A patch that mixes greasy side chains with charged ones poses a double problem: a binder has to cover the hydrocarbon while leaving the charges with water or a suitable partner. The site here, on the STAS (sulfate transporter/antisigma-factor antagonist) protein of Saccharophagus degradans, was such a patch, and the binder was a 126-residue nanobody. All structures and binding effects below were predicted by computation, and none was measured in an experiment.

Target sequence: MELSTAQSGVYTLTLDEKFDFNHVGTFRTTYEKIDPKGLSKIIINFRNTRYMDSSALGMLLNLHNTLGGGSVRIELSGANEKISKILKISRFDTKFTIN

Starting nanobody: QVQLQESGGGLVAAGGSLRLSCAASGNVFSIQLTGWYRQAPGKERELVASITSGGSTYYADSVKGRFTISRDNAKNTVYLAMASLKPEDTAVYYCAAADFDFAALGIFRADLMDYWGQGTQVTVSS

Predicted complex (target, then binder):
Amino acid sequence: MELSTAQSGVYTLTLDEKFDFNHVGTFRTTYEKIDPKGLSKIIINFRNTRYMDSSALGMLLNLHNTLGGGSVRIELSGANEKISKILKISRFDTKFTIN
Amino acid sequence: QVQLQESGGGLVAAGGSLRLSCAASGNVFSIQLTGWYRQAPGKERELVASITSGGSTYYADSVKGRFTISRDNAKNTVYLAMASLKPEDTAVYYCAAADFDFAALGIFRADLMDYWGQGTQVTVSS
Repeated sequence: MELSTAQSGVYTLTLDEKFDFNHVGTFRTTYEKIDPKGLSKIIINFRNTRYMDSSALGMLLNLHNTLGGGSVRIELSGANEKISKILKISRFDTKFTIN
Repeated sequence: QVQLQESGGGLVAAGGSLRLSCAASGNVFSIQLTGWYRQAPGKERELVASITSGGSTYYADSVKGRFTISRDNAKNTVYLAMASLKPEDTAVYYCAAADFDFAALGIFRADLMDYWGQGTQVTVSS
């Protein structure tokens, strides 16, 4: 998975084909690189992601609890139909913007 | 791409036992949750028991202590051992599987299952 920024305060985290329990450590160390000072938006990009398990939902909640306070917006973008359904059923639209 | 085939249903006297089998074929590695549902005449399909790929199990209150769900990974088969059967257990029993473990969220809705078998009749006579 890859972390990038095109402008100050906006980060994109691009996921790989699998986003599951094997990625708990890697996901945490990746978003811990985000500078919380001046942070306004985090985009989690699912464009490459084809597989997700229930651990992945907890990983996203941990990100939200760590960096999602105040005015910080976290977007979940590029999810396929199956992953989008999982996110909606799990009520993730209450904590995240799902595009 | 996943096919489920139930077997083991039939007629049994009250107090008797039966074991249902659900054999999975096709892309079985995508399955994270397998469950048994049942539907009696005039009623909605209801969860009986479920098992995750990791082996965690759940039972409806109406069958706890009488039914046991188990899995044989080498055969890609999930079993439902039914004991102390009652006439109220009479139903068509369906195997279902999903590519996501909704049971981890406490969600057992039948409309979230991705694959369904054709069903096997269990009839418990008094």

Numbering runs sequentially along each chain, without an antibody scheme. The target offered a loop bearing Tyr51, Met52 and Asp53, along with the helical residues Ser54, Leu57, Lys82, Lys85, Ile86, Ile89 and Ser90. The nanobody met the loop with Gln32 of CDR1, while CDR3 supplied Asp99 and the hydrophobic Phe100, Phe102, Leu105 and Leu112. Every mutation was made in the nanobody, on the running best.

The first mutant carried Phe102Tyr, at a CDR3 ring that rested on the target's Ile86 and Ile89. The modelled interface improved, and this became the running best. Tyrosine kept both contacts, and the nanobody's Leu112 now also lay against the target's Lys85. A ring tipped with a hydroxyl may suit a partly exposed hydrophobic edge, although no new hydrogen bond from it explained the gain.

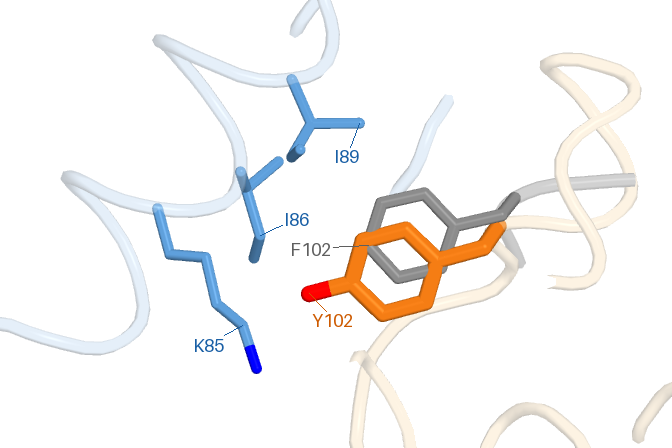
Phe102Tyr beside the target's Lys85, Ile86 and Ile89, with the old side chain gray, the new one orange and target residues blue. These views use one predicted model apiece and draw its polar contacts as dashes; the discussion ignores those that don't recur across predictions.

Tyr102Met and Asp114Ser came next, replacing that ring and a CDR3 carboxylate that formed a salt bridge with the target's Lys85. The modelled interface deteriorated sharply, and no reliable binding arrangement emerged. Losing either the flat aromatic surface or the charge pair could have been responsible.

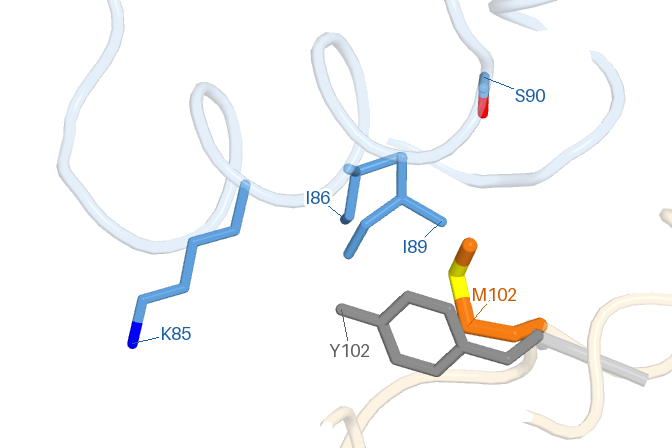
Tyr102Met with the target's Lys85, Ile86, Ile89 and Ser90.

Tyr102Phe restored the original ring over the two isoleucines, and was joined by Arg109Lys, at a CDR3 residue that grazed the target's Ile89. A large deterioration of the modelled interface followed. Phe102 reached only Ile86, Lys109 had no consistent partner, and Leu112 left Lys85. The reversal probably cost something, and lysine may have been an imperfect stand-in for arginine.

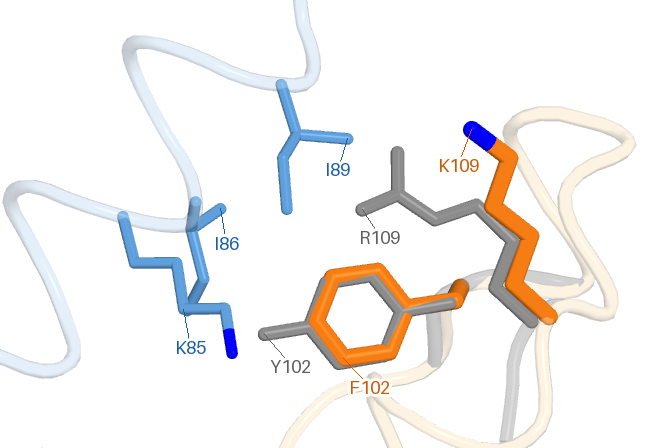
Tyr102Phe and Arg109Lys near the target's Lys85, Ile86 and Ile89.

Ala103Gly removed a CDR3 methyl group that had no lasting contact with the target. The modelled interface was essentially unchanged, and the running best kept its alanine. Glycine made no steady contact either, which suggested that the methyl mattered little.

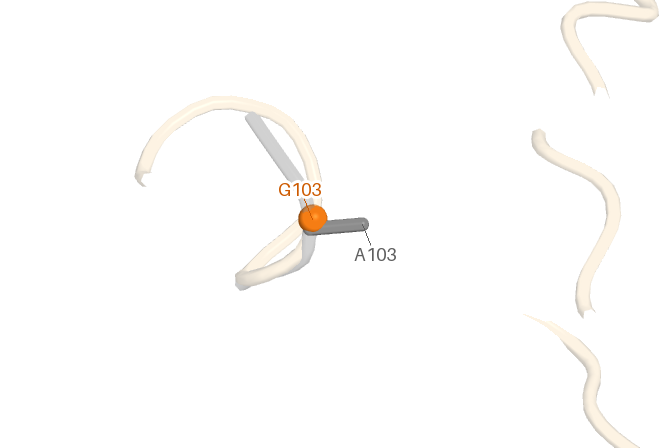
Ala103Gly, with no target residue close enough to be drawn.

Leu105Tyr and Asp111Gly changed two CDR3 residues together. In the running best, the leucine sat against the target's Ser90 and the aspartate just brushed Lys85. The modelled interface deteriorated badly, leaving the nanobody without a trustworthy placement. Tyrosine might have been too bulky, or glycine might have loosened the loop while removing a negative charge near a lysine.

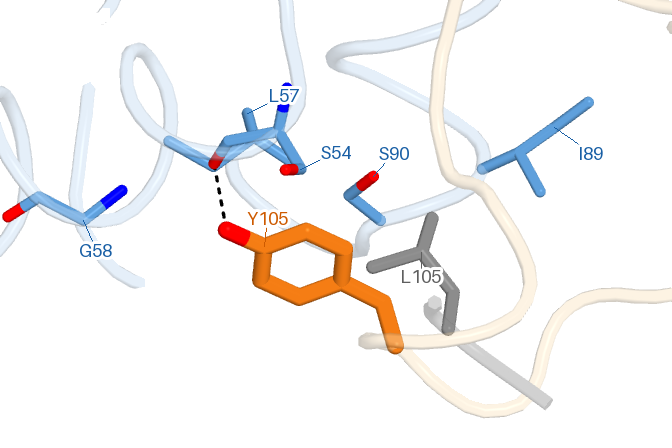
Leu105Tyr among the target's Ser54, Leu57, Gly58, Ile89 and Ser90.

Gln32Glu was paired with Arg109Glu. The glutamine hydrogen-bonded to the target's Tyr51 and the backbone of Met52, and rested against Tyr51 and Asp53, whereas the arginine only skimmed Ile89. This mutant's modelled interface deteriorated severely, and its position on the target was uncertain. One new carboxylate would have faced Asp53 and the other reversed a charge in CDR3, so both were plausible liabilities.

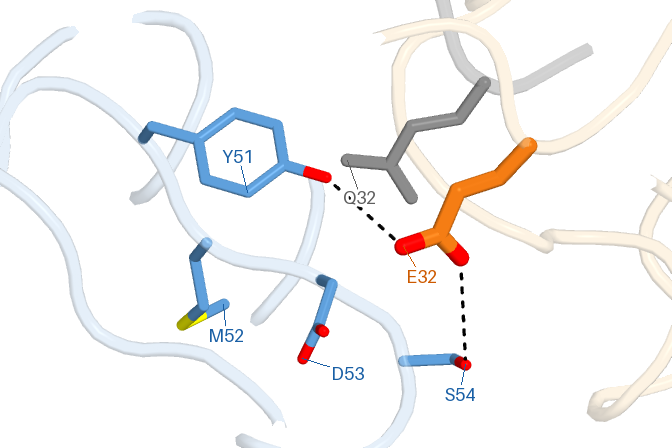
Gln32Glu beside the target's Tyr51, Met52, Asp53 and Ser54.

Phe100Val and Tyr102Leu exchanged two rings for branched side chains. Phe100 had nestled among the target's Met52, Asp53, Ser54, Leu57 and Ile86, with Tyr102 on Ile86 and Ile89. The result was a steep deterioration in the modelled interface, with no convincing docked structure. Valine and leucine are hydrophobic too, but together they probably could not cover the same surface.

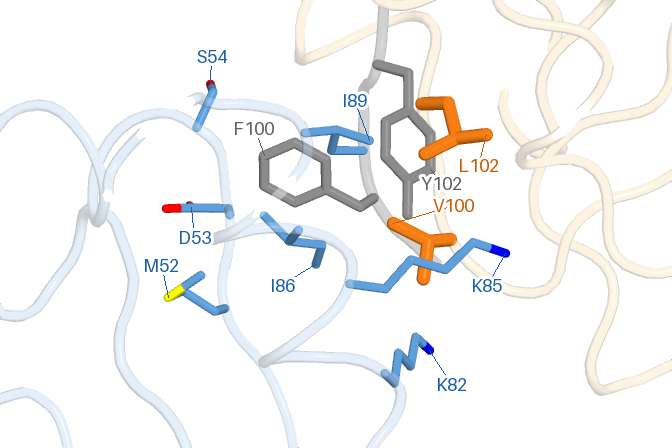
Phe100Val and Tyr102Leu with the target's Met52, Asp53, Ser54, Lys82, Lys85, Ile86 and Ile89.

Leu112Trp enlarged a CDR3 residue that lay against the target's Lys85 and Ile89 and hydrogen-bonded to Lys85 through its backbone. The modelled interface deteriorated greatly. No dependable arrangement was found, so the cause was unclear, though the indole may have been hard to accommodate among its neighbors in this version of the loop.

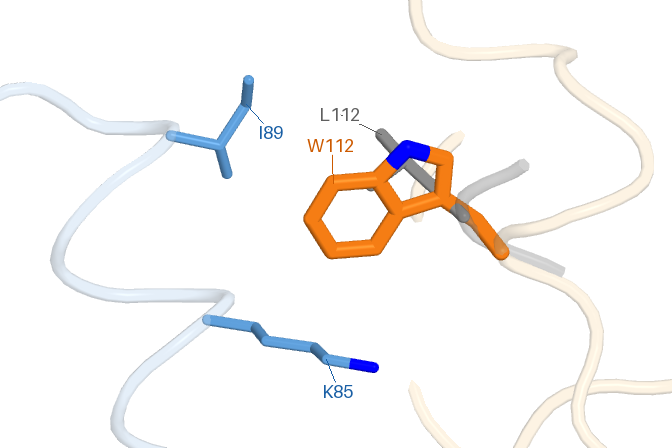
Leu112Trp next to the target's Lys85 and Ile89.

Tyr102Leu was then tested alone, at the ring spanning the target's Ile86 and Ile89. Here the modelled interface deteriorated drastically, and the nanobody could not be placed with confidence. This mutation was therefore enough to do the damage without Phe100Val. Since both phenylalanine and tyrosine had docked, the position seemed to need the breadth of a ring as well as hydrophobicity.

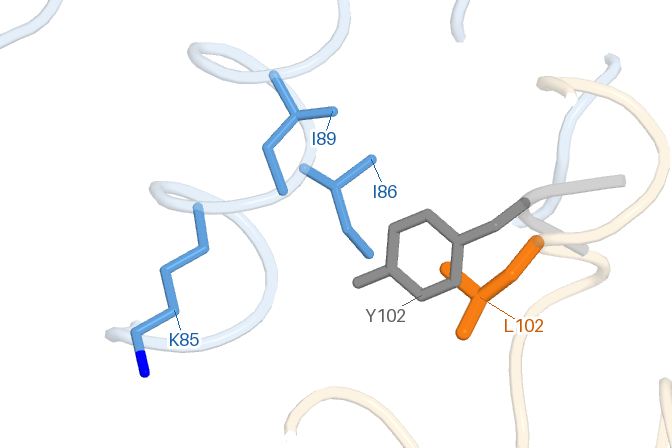
Tyr102Leu by the target's Lys85, Ile86 and Ile89.

Ser30Val, at a CDR1 residue in glancing contact with the target's Tyr51, was combined with Tyr102Asn, again over the isoleucines. The modelled interface deteriorated heavily and yielded no credible complex. A short polar amide was likely a poor cover for hydrocarbon, but the valine's share could not be separated out.

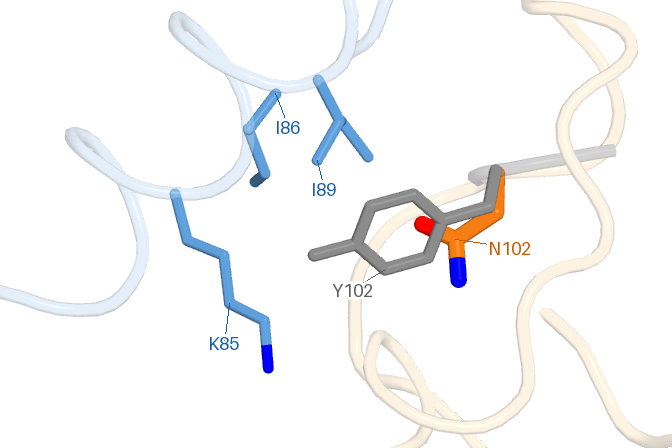
Tyr102Asn facing the target's Lys85, Ile86 and Ile89.

Asp99Gln neutralized the CDR3 residue that formed a salt bridge with the target's Lys82. The modelled interface deteriorated. Glutamine still touched the lysine and hydrogen-bonded to it, but Leu112 no longer rested on Lys85. A neutral hydrogen bond apparently could not replace the attraction between opposite charges.

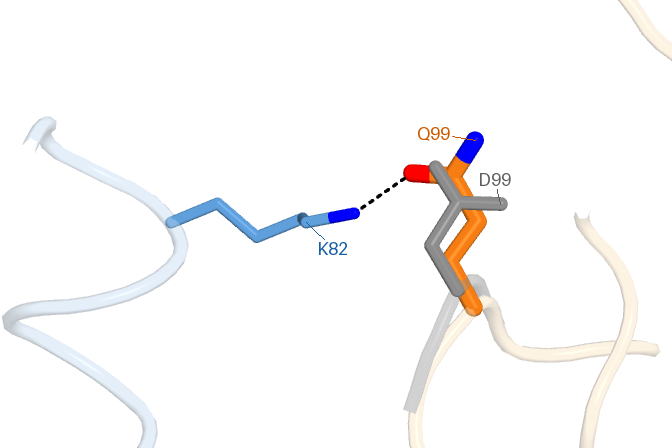
Asp99Gln with the target's Lys82.

Asp99Tyr and Asp114Gln removed the carboxylates paired with the target's Lys82 and Lys85, respectively. With both gone, the modelled interface deteriorated. Tyr99 leaned on Lys82 and Ile86, and Gln114 scarcely reached Lys85; meanwhile Tyr102 lost Ile86 and Leu112 lost its packing against Lys85. The new aromatic contact seemingly did not make up for these losses, though neither mutation could be blamed alone.

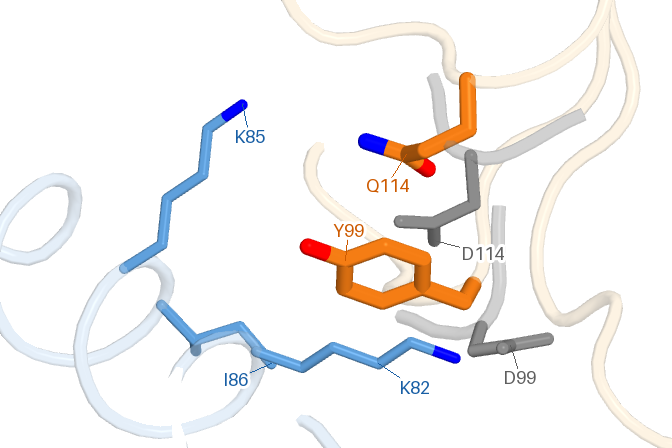
Asp99Tyr and Asp114Gln near the target's Lys82, Lys85 and Ile86.

Leu105Gly stripped away the side chain that met the target's Ser90. The modelled interface deteriorated dramatically, and the prediction gave no settled binding position. Leucine may have filled space at the edge of the hydrophobic patch or helped to shape CDR3, and flexible glycine could do neither.

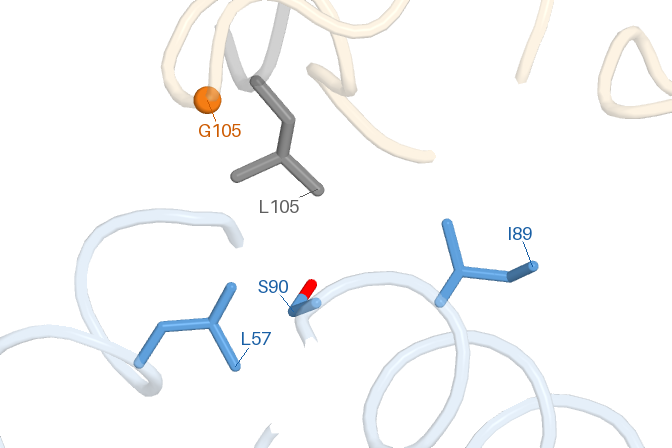
Leu105Gly with the target's Leu57, Ile89 and Ser90.

Phe100Tyr added a hydroxyl to the ring lodged between the target's Met52, Asp53, Ser54, Leu57 and Ile86. The modelled interface deteriorated by a wide margin, and the nanobody shifted. Tyr100 hydrogen-bonded to the Met52 backbone and lay against Lys82 and Ile86, Leu105 moved onto Asp53 and Ile86, and Asp114 gained a salt bridge with Lys82. Gln32, however, lost its hold on Tyr51 and Met52. The substitution that had helped at position 102 probably asked too much of this more enclosed spot, where the hydroxyl needed both room and a partner.

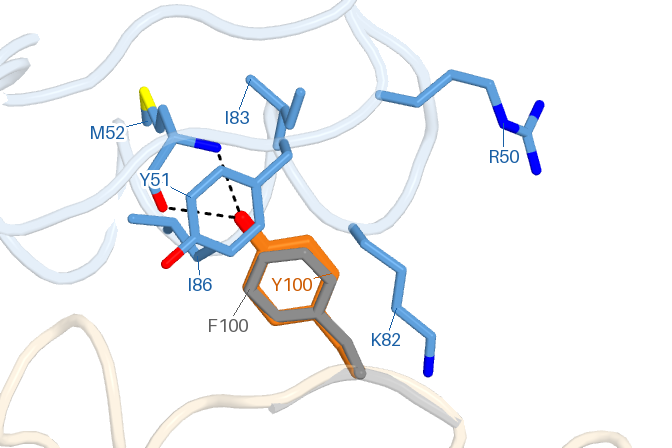
Phe100Tyr, with the old binder laid onto the new pose, among the target's Arg50, Tyr51, Met52, Lys82, Ile83 and Ile86.

Arg109Gly deleted the long side chain that lightly touched the target's Ile89. The modelled interface deteriorated, and glycine made no regular contact. So faint a lost contact hardly explained the result; arginine may also have supported the conformation of CDR3.

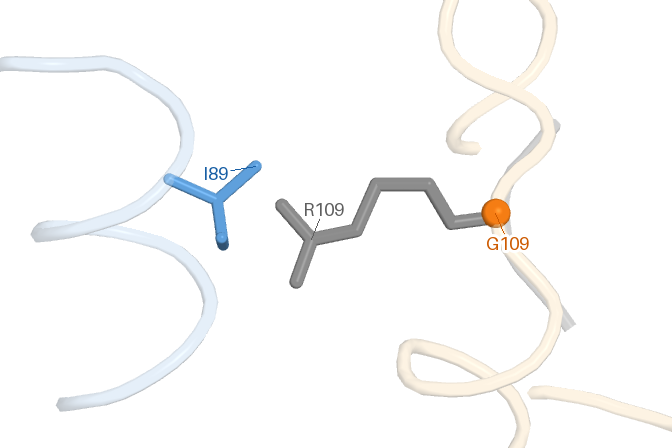
Arg109Gly near the target's Ile89.

Gln32Glu returned on its own, at the amide that hydrogen-bonded to the target's Tyr51 and Met52 backbone beside Asp53. The modelled interface deteriorated, though less than when Arg109Glu had accompanied it. Glutamate retained only a marginal contact with Tyr51, and Tyr102 slipped off Ile89. Despite its similar shape, glutamate lacks the amide's hydrogen-bond donor, and Asp53 probably repelled it.

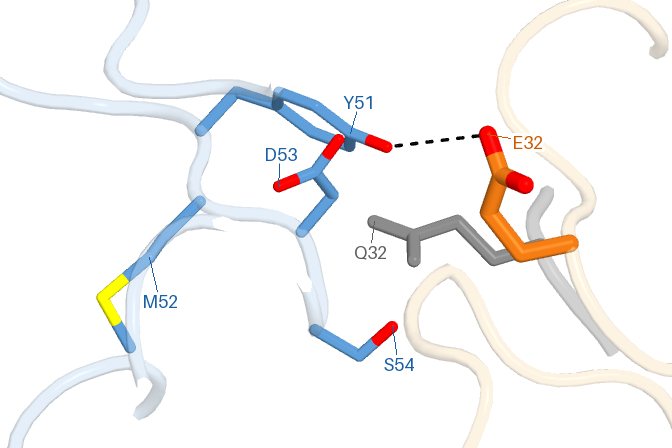
Gln32Glu with the target's Tyr51, Met52, Asp53 and Ser54.

Ser30Ala and Asp111Tyr altered two peripheral residues, which just reached the target's Tyr51 and Lys85, respectively. The modelled interface deteriorated substantially. Ala30 had no stable contact, Tyr111 still only brushed Lys85, and Tyr102 lost Ile89, although Asp114 gained a salt bridge with Lys82. These modest changes did not readily account for so large an effect.

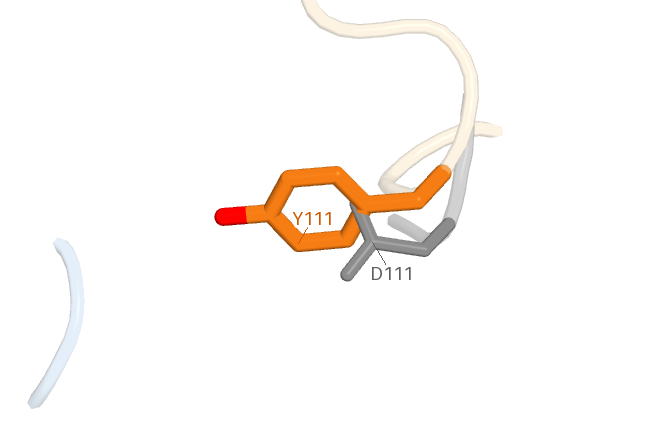
Asp111Tyr, with no target residue near enough to be drawn.

Ile107Gln and Leu112Trp were made together in CDR3. The isoleucine had grazed the target's Ile89, and the leucine had rested on Lys85 and Ile89, with a backbone hydrogen bond to the lysine. The modelled interface improved, and both mutations entered the running best. Trp112 kept the hydrogen bond and the contact with Ile89 but no longer packed against Lys85, Gln107 had no steady target contact, and Tyr102 gave up Ile86.

The contacts alone did not explain the gain. Because Leu112Trp had fared so poorly by itself, the tryptophan evidently depended on the change at 107, perhaps because flexible glutamine made room for it. Ile107Gln was never tested alone, so what the tryptophan itself added remained unknown.

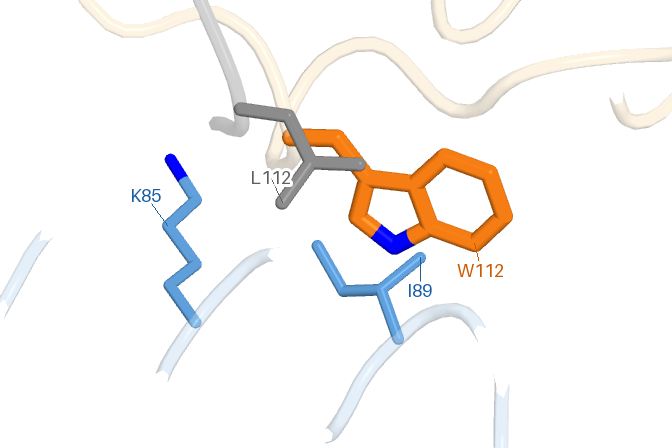
Leu112Trp beside the target's Lys85 and Ile89.

This mutant, carrying Phe102Tyr, Ile107Gln and Leu112Trp, was the best overall. Its modelled interface was greatly improved over the starting one, although the prediction was only moderately confident.

Final nanobody: QVQLQESGGGLVAAGGSLRLSCAASGNVFSIQLTGWYRQAPGKERELVASITSGGSTYYADSVKGRFTISRDNAKNTVYLAMASLKPEDTAVYYCAAADFDYAALGQFRADWMDYWGQGTQVTVSS

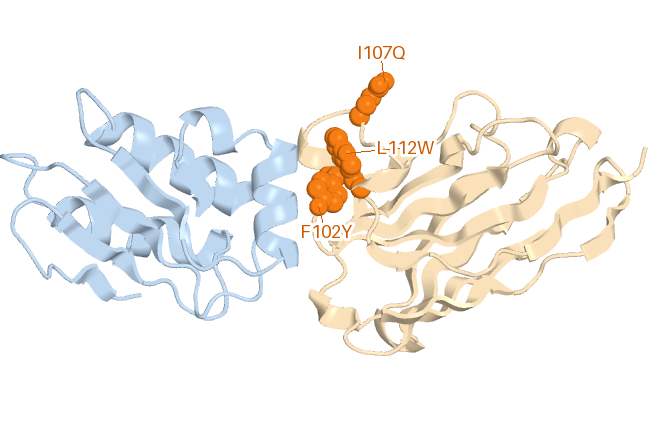
The whole final complex, with the target pale blue, the binder pale orange and side chains that differ from the start as orange spheres.

For this target, the predictions favored a binder with a plain phenyl ring at position 100, among the target's Met52, Leu57 and Ile86, and an aromatic ring at 102, preferably tyrosine, against Ile89. They favored a neutral amide at 32 to hydrogen-bond with the Tyr51–Met52 loop, and a carboxylate at 99 for Lys82. The binder's Asp114 paired with both Lys82 and Lys85 in the final model, though it was never mutated alone. Leu105 and Arg109 appeared worth keeping, and tryptophan at 112 was favored only alongside Gln107.

The predictions argued against a negative charge facing the target's Asp53, a hydroxyl on the ring at 100, a non-aromatic side chain at 102, a neutral residue at 99, and glycine at 105 or 109.